# Tuning a minibinder against a bacterial pyrophosphokinase

The target is bacterial 2-amino-4-hydroxy-6-hydroxymethyldihydropteridine pyrophosphokinase.

Target sequence: MQGETKVVNSRFCDVVIALGSNQGDRRAHLAYAISALESLFTEVRASPFVETVPEGVGGQPEFLNGVVVGLTALLPQDVMKALLEIEKERGRLRPYPGAPRTLDLDLILLGSCMFENKQVQVPHPRFRQRRFVLEPLVGIAPELVDPVTGSTMSELLSCLNRPLR

Starting binder: QSEISELLEQYEKMYKRNKKMFAKSKKKSHVRSFERFFNFVEKNLDGYLDEMSPEERKRYEKLMKELEKYLEELKRRVQ

Nothing here is measured in a lab: every structure and every effect on binding is a model's prediction.

## Step 1: Y11D

Y11, on the binder's first helix, rests against target F12. Taken alone, the Y11D variant is predicted to bind far less tightly than the starting design, our incumbent. The model finds no reliable way to dock it, probably because a short, charged side chain makes a poor neighbor for an aromatic ring.

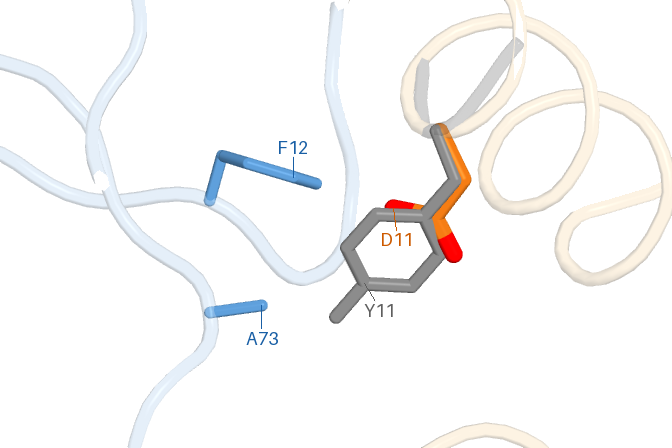
Y11D laid onto the incumbent's pose, with the old side chain gray, the new one orange, and target F12 and A73 blue. The close-ups each come from a single predicted structure, whose polar contacts are dashed; only those that persist from model to model count as bonds in the text.

## Step 2: F37L

F37, on the binder's second helix, only grazes target S39 and L40. With F37L, the binder likely ranks far below the incumbent, and its placement becomes uncertain. Such light contacts don't explain the drop, though the ring may help support the binder's own fold.

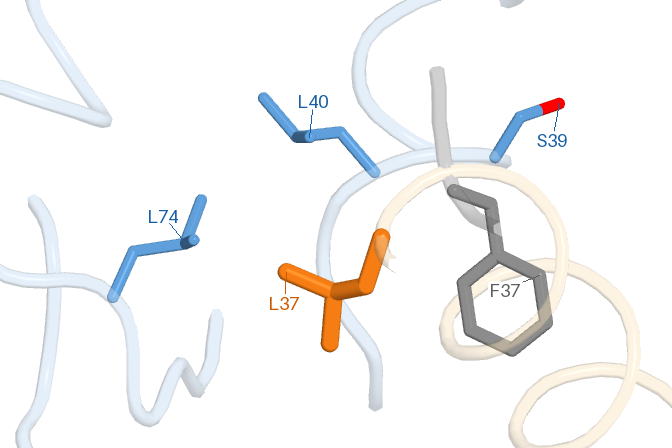
F37L beside target S39, L40 and L74.

## Step 3: S33M

Binder S33, on the second helix, hydrogen-bonds to target S39 through its backbone. In the model, variant S33M behaves as a greatly improved binder, and it becomes the incumbent.

The methionine packs against target Y32, S35 and A36, although binder Y11 loses its packing on target F12. The long, flexible, nonpolar side chain seems to cover a stretch of target helix that serine cannot reach.

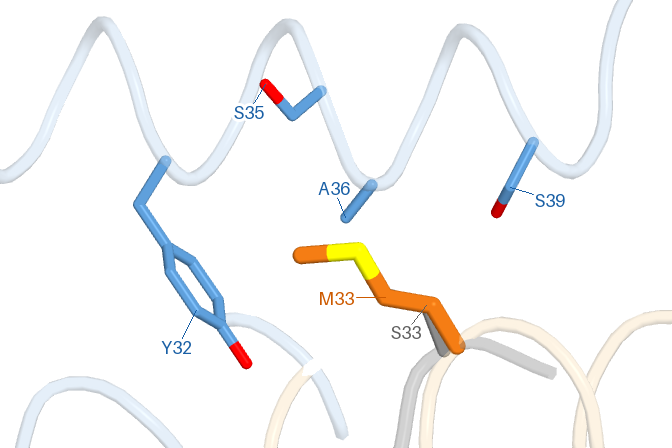
S33M with target Y32, S35, A36 and S39.

## Step 4: Y48N

Farther along the second helix, binder Y48 brushes target V8 and S10. Y48N leaves predicted affinity sharply diminished versus the incumbent.

The asparagine makes no lasting contact and the binder shifts, separating its F40 from target A82 and ending the packing of its K43 on target D78. Tyrosine's bulk may help seat the whole helix.

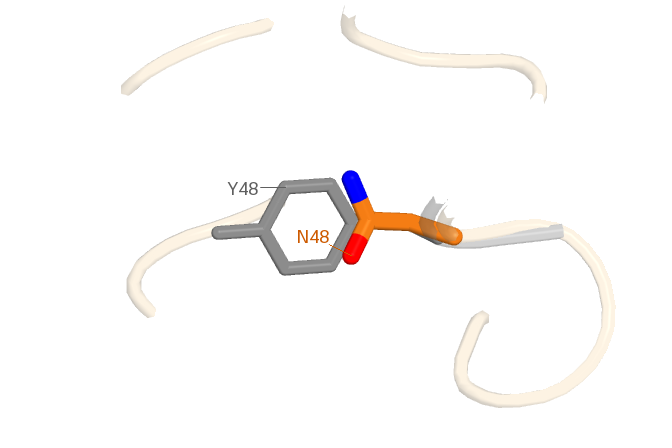
Y48N, with the incumbent laid onto the variant's pose.

## Step 5: R36I

Binder R36, on the second helix, lies against target L40 and A82 and forms salt bridges with target E85 and E89. The R36I variant, set against the incumbent, is predicted to be a much weaker binder, with no dependable docking. Arginine offers a hydrocarbon stem for the nonpolar residues and a positive tip for the glutamates, a double role that isoleucine presumably cannot fill.

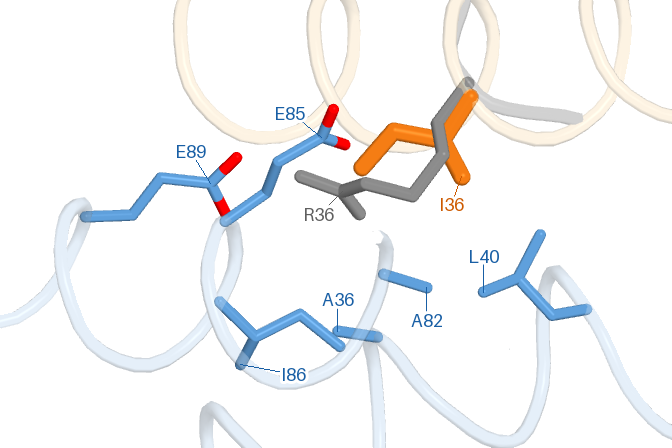
R36I laid onto the incumbent's pose, among target A36, L40, A82, E85, I86 and E89.

## Step 6: R32K

One turn earlier, binder R32 leans on target E89. For R32K, the computed change in binding is essentially none, so the incumbent stays. Lysine leans on the same glutamate, suggesting that either long, positive side chain will do.

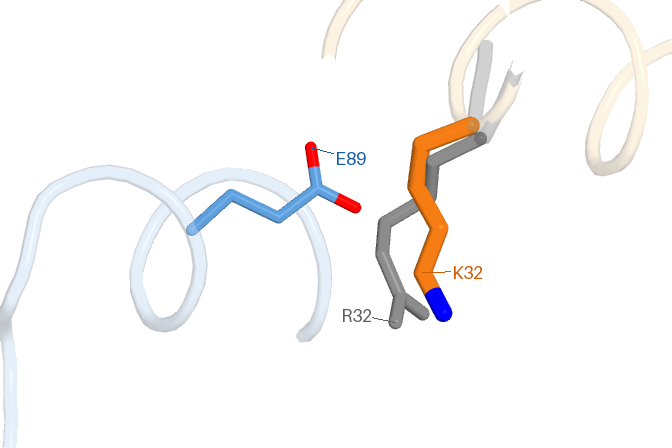
R32K next to target E89.

## Step 7: N18G

N18, on the binder's first helix, packs against target S39 and hydrogen-bonds to its backbone. On its own, N18G is expected to make binding far looser than the incumbent's. No convincing complex emerges. Glycine has no side chain to make that bond, and it may also destabilize the helix.

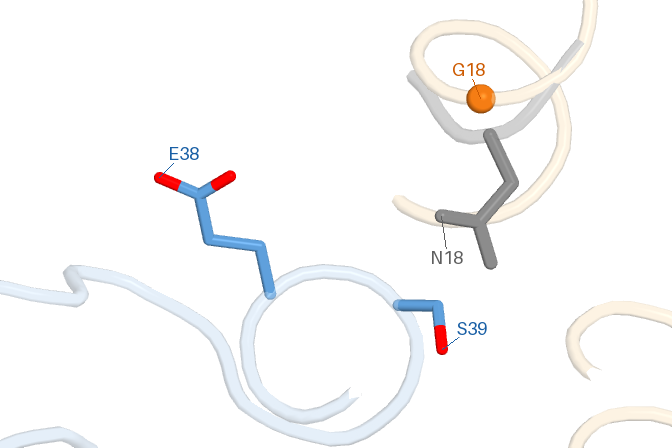
N18G laid onto the incumbent's pose, near target E38 and S39.

## Step 8: N18K

This replacement puts lysine where binder N18 meets the backbone of target S39. With N18K, the binder likely ranks far below the incumbent, and the model cannot place it with confidence. Lysine can donate hydrogen bonds, but its length and charge may not suit this spot.

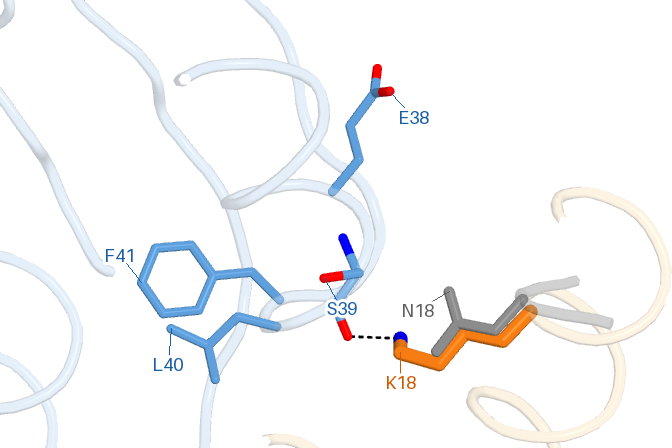
N18K with target E38, S39, L40 and F41.

## Step 9: L7F and Q10L

L7 and Q10, on the binder's first helix, both touch target F12. The variant carrying L7F and Q10L behaves in the model as a severely compromised binder.

Binder L10 still meets target F12, but F7 packs against target R11 instead, and binder K43 loses its packing on target D78. The larger ring may not fit where leucine sits, though neither replacement can be blamed alone.

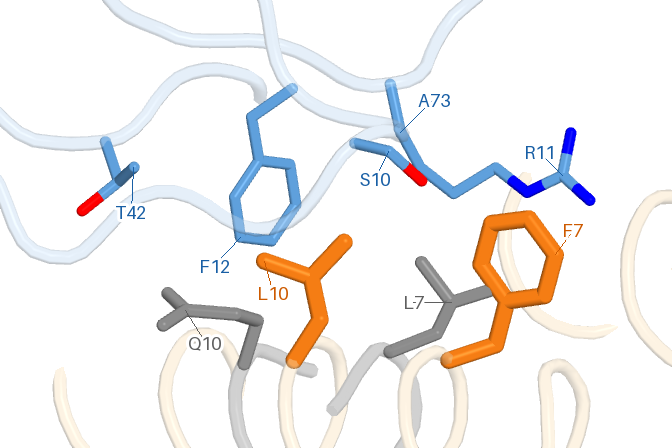
L7F and Q10L with target S10, R11, F12, T42 and A73.

## Step 10: E3R and R36I

Binder E3, early in the first helix, hydrogen-bonds to target S10 and pairs with target R11, while binder R36 bridges to target E85 and E89. Together, E3R and R36I leave predicted affinity greatly diminished versus the incumbent.

The model settles on no clear arrangement. E3R puts like charges near each other, but R36I already does comparable damage alone, so the effect of E3R is unknown.

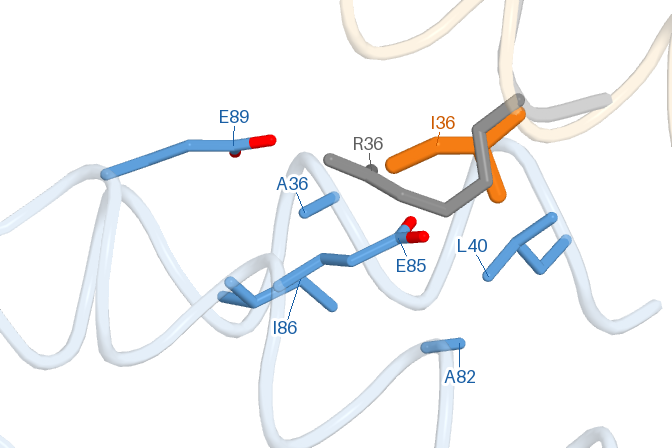
R36I in the double variant, laid onto the incumbent's pose near target A36, L40, A82, E85, I86 and E89.

## Step 11: S29F

Binder S29, early in the second helix, sits against target Y32. Set against the incumbent, the S29F variant is a much weaker binder in the prediction, and its docking is unresolved. Two aromatic rings can stack, but this space may be too tight for the second.

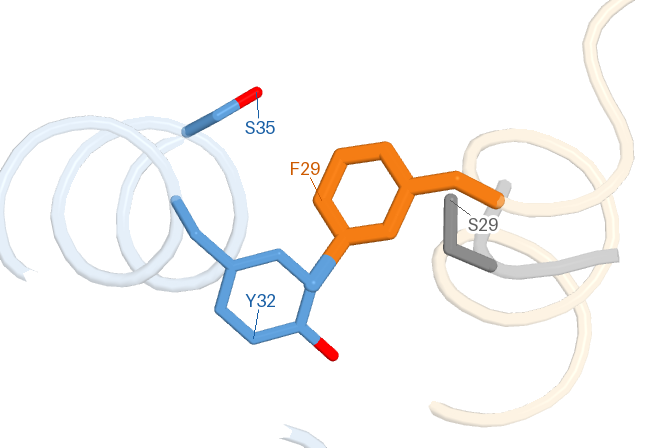
S29F beside target Y32 and S35.

## Step 12: N18Q

N18Q lengthens binder N18 by one carbon while keeping the amide it uses to bond with target S39. The computed change in binding is a large decrease, with no trustworthy placement. Since glycine, lysine and glutamine all fare badly, this position appears to need both asparagine's amide and its exact reach.

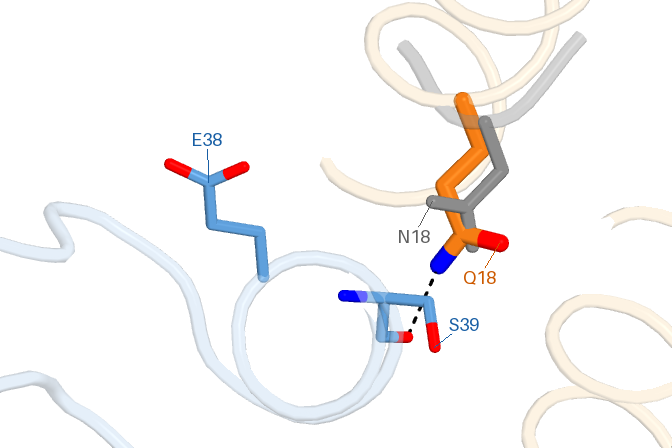
N18Q near target E38 and S39.

## Step 13: F40L

Binder F40, on the second helix, contacts target L40, L74, D78 and A82. Taken alone, the F40L variant is predicted to bind more tightly than the incumbent, and it takes over.

The new leucine keeps all those contacts except target A82. A smaller, branched side chain may nestle more easily against the target's leucines, though the contacts alone don't explain the gain.

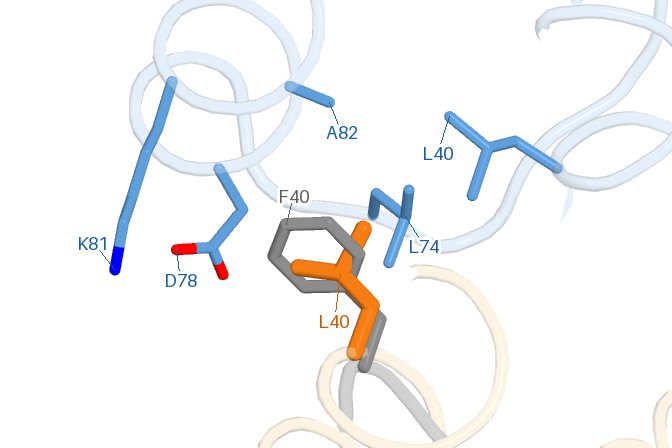
F40L among target L40, L74, D78, K81 and A82.

## Step 14: R17K and N39R

Binder R17, on the first helix, hydrogen-bonds to the backbone of target E38, while binder N39, on the second, has no consistent partner on the target. With R17K and N39R, the binder likely ranks above the incumbent, and both replacements carry forward.

Binder K17 only skims target E38 and F41, whereas binder R39 gains a salt bridge to target E85. Elsewhere, binder E3 loses its hydrogen bond to target S10, and binder M14 its packing on target L40. The new charge pair is a plausible source of the gain, but neither replacement is tested alone.

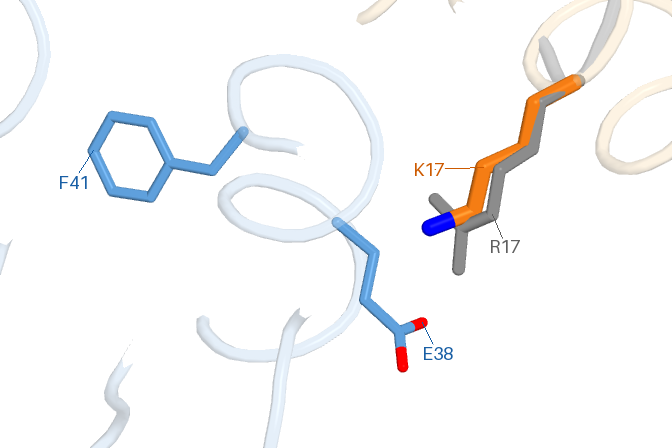
R17K beside target E38 and F41.

## Step 15: K43N

Binder K43, on the second helix, packs against target D78 and forms a salt bridge with it. Variant K43N behaves in the model as a binder equivalent to the incumbent and is not kept. Asparagine hydrogen-bonds to target D78, and binder E3 regains its bond to target S10, perhaps offsetting the lost charge pair.

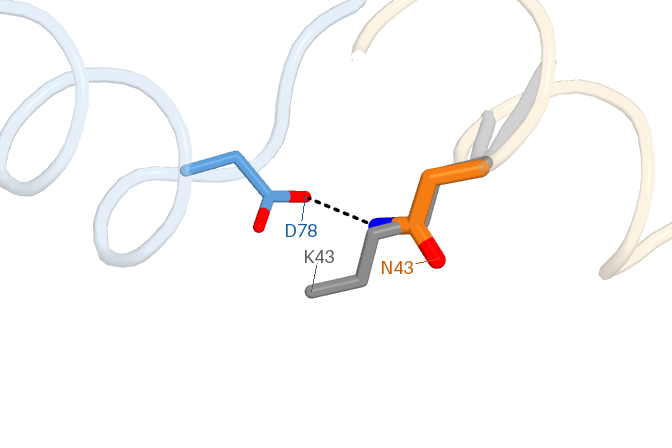
K43N next to target D78.

## Step 16: K43R

K43R swaps that same lysine, the partner of target D78, for another positive residue. Predicted affinity is retained, and the incumbent stays. Arginine reproduces both the packing and the salt bridge, so D78 appears to accept several polar partners.

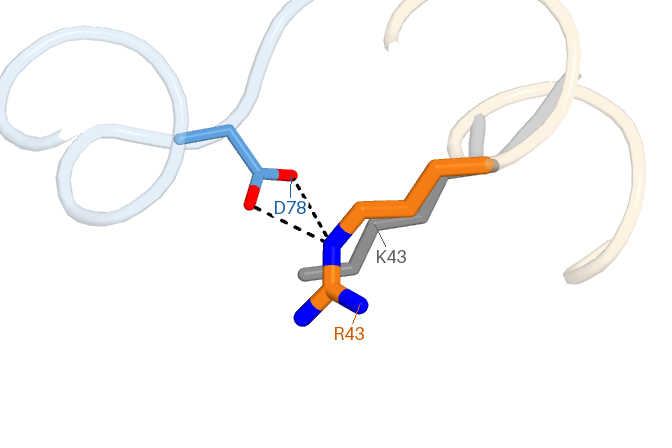
K43R next to target D78.

## Step 17: E6R and Q10G

On the binder's first helix, E6 lightly touches target N9 and S10, and Q10 rests on target F12. Set against the incumbent, the variant with E6R and Q10G is predicted to be an equivalent binder and is not adopted.

Binder R6 finds no steady partner, and G10 hardly reaches target F12. Binder M14 regains target L40, while binder E3 loses its salt bridge to target R11. Either the two positions matter little or these changes cancel.

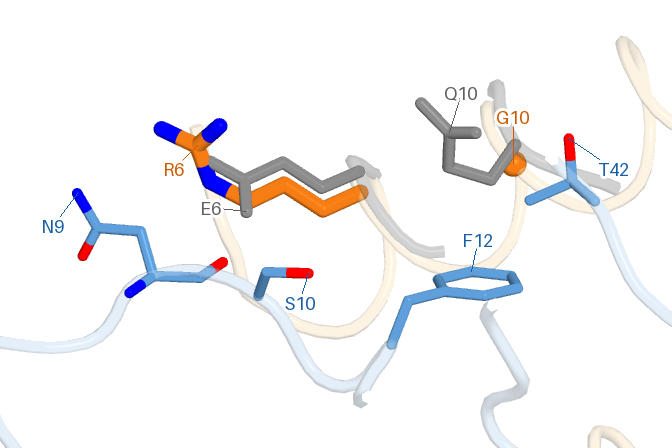
E6R and Q10G with target N9, S10, F12 and T42.

## What this target wants

The best design overall comes from step 14. It carries R17K, S33M, N39R and F40L, and is predicted to bind far better than the start, with a confidently modeled interface.

Final binder: QSEISELLEQYEKMYKKNKKMFAKSKKKSHVRMFERFFRLVEKNLDGYLDEMSPEERKRYEKLMKELEKYLEELKRRVQ

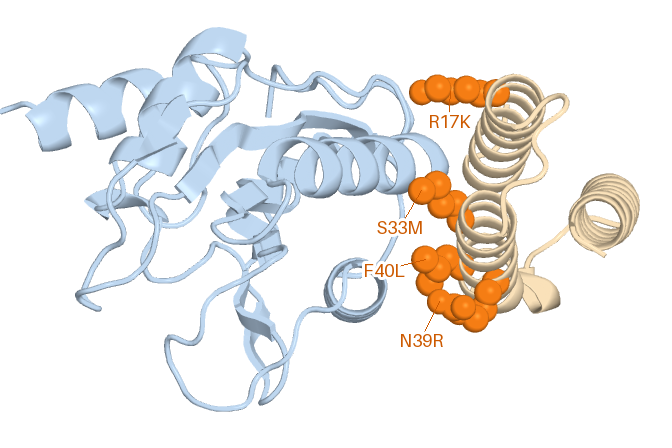
The final complex, with the target pale blue, the binder pale orange, and side chains that differ from the start as orange spheres.

On the binder's second helix, the predictions favor nonpolar side chains of well-matched size: M33 against target Y32, S35 and A36, and leucine at position 40 against target L40 and L74. They also favor positive charge facing target E85 and E89, supplied by binder R36 and possibly helped by R39. On the first helix, they favor N18 for hydrogen bonding to target S39, with binder L7, Y11 and M14 gathered around target F12.

Binder position 32 tolerates arginine or lysine, and position 43 tolerates lysine, arginine or asparagine. The predictions argue against aspartate at binder position 11, a bulky ring at 29, isoleucine at 36, the L7F and Q10L pair, and every tested substitute for N18. They also favor keeping the binder's aromatic F37 and Y48, which are costly to replace even when they scarcely touch the target.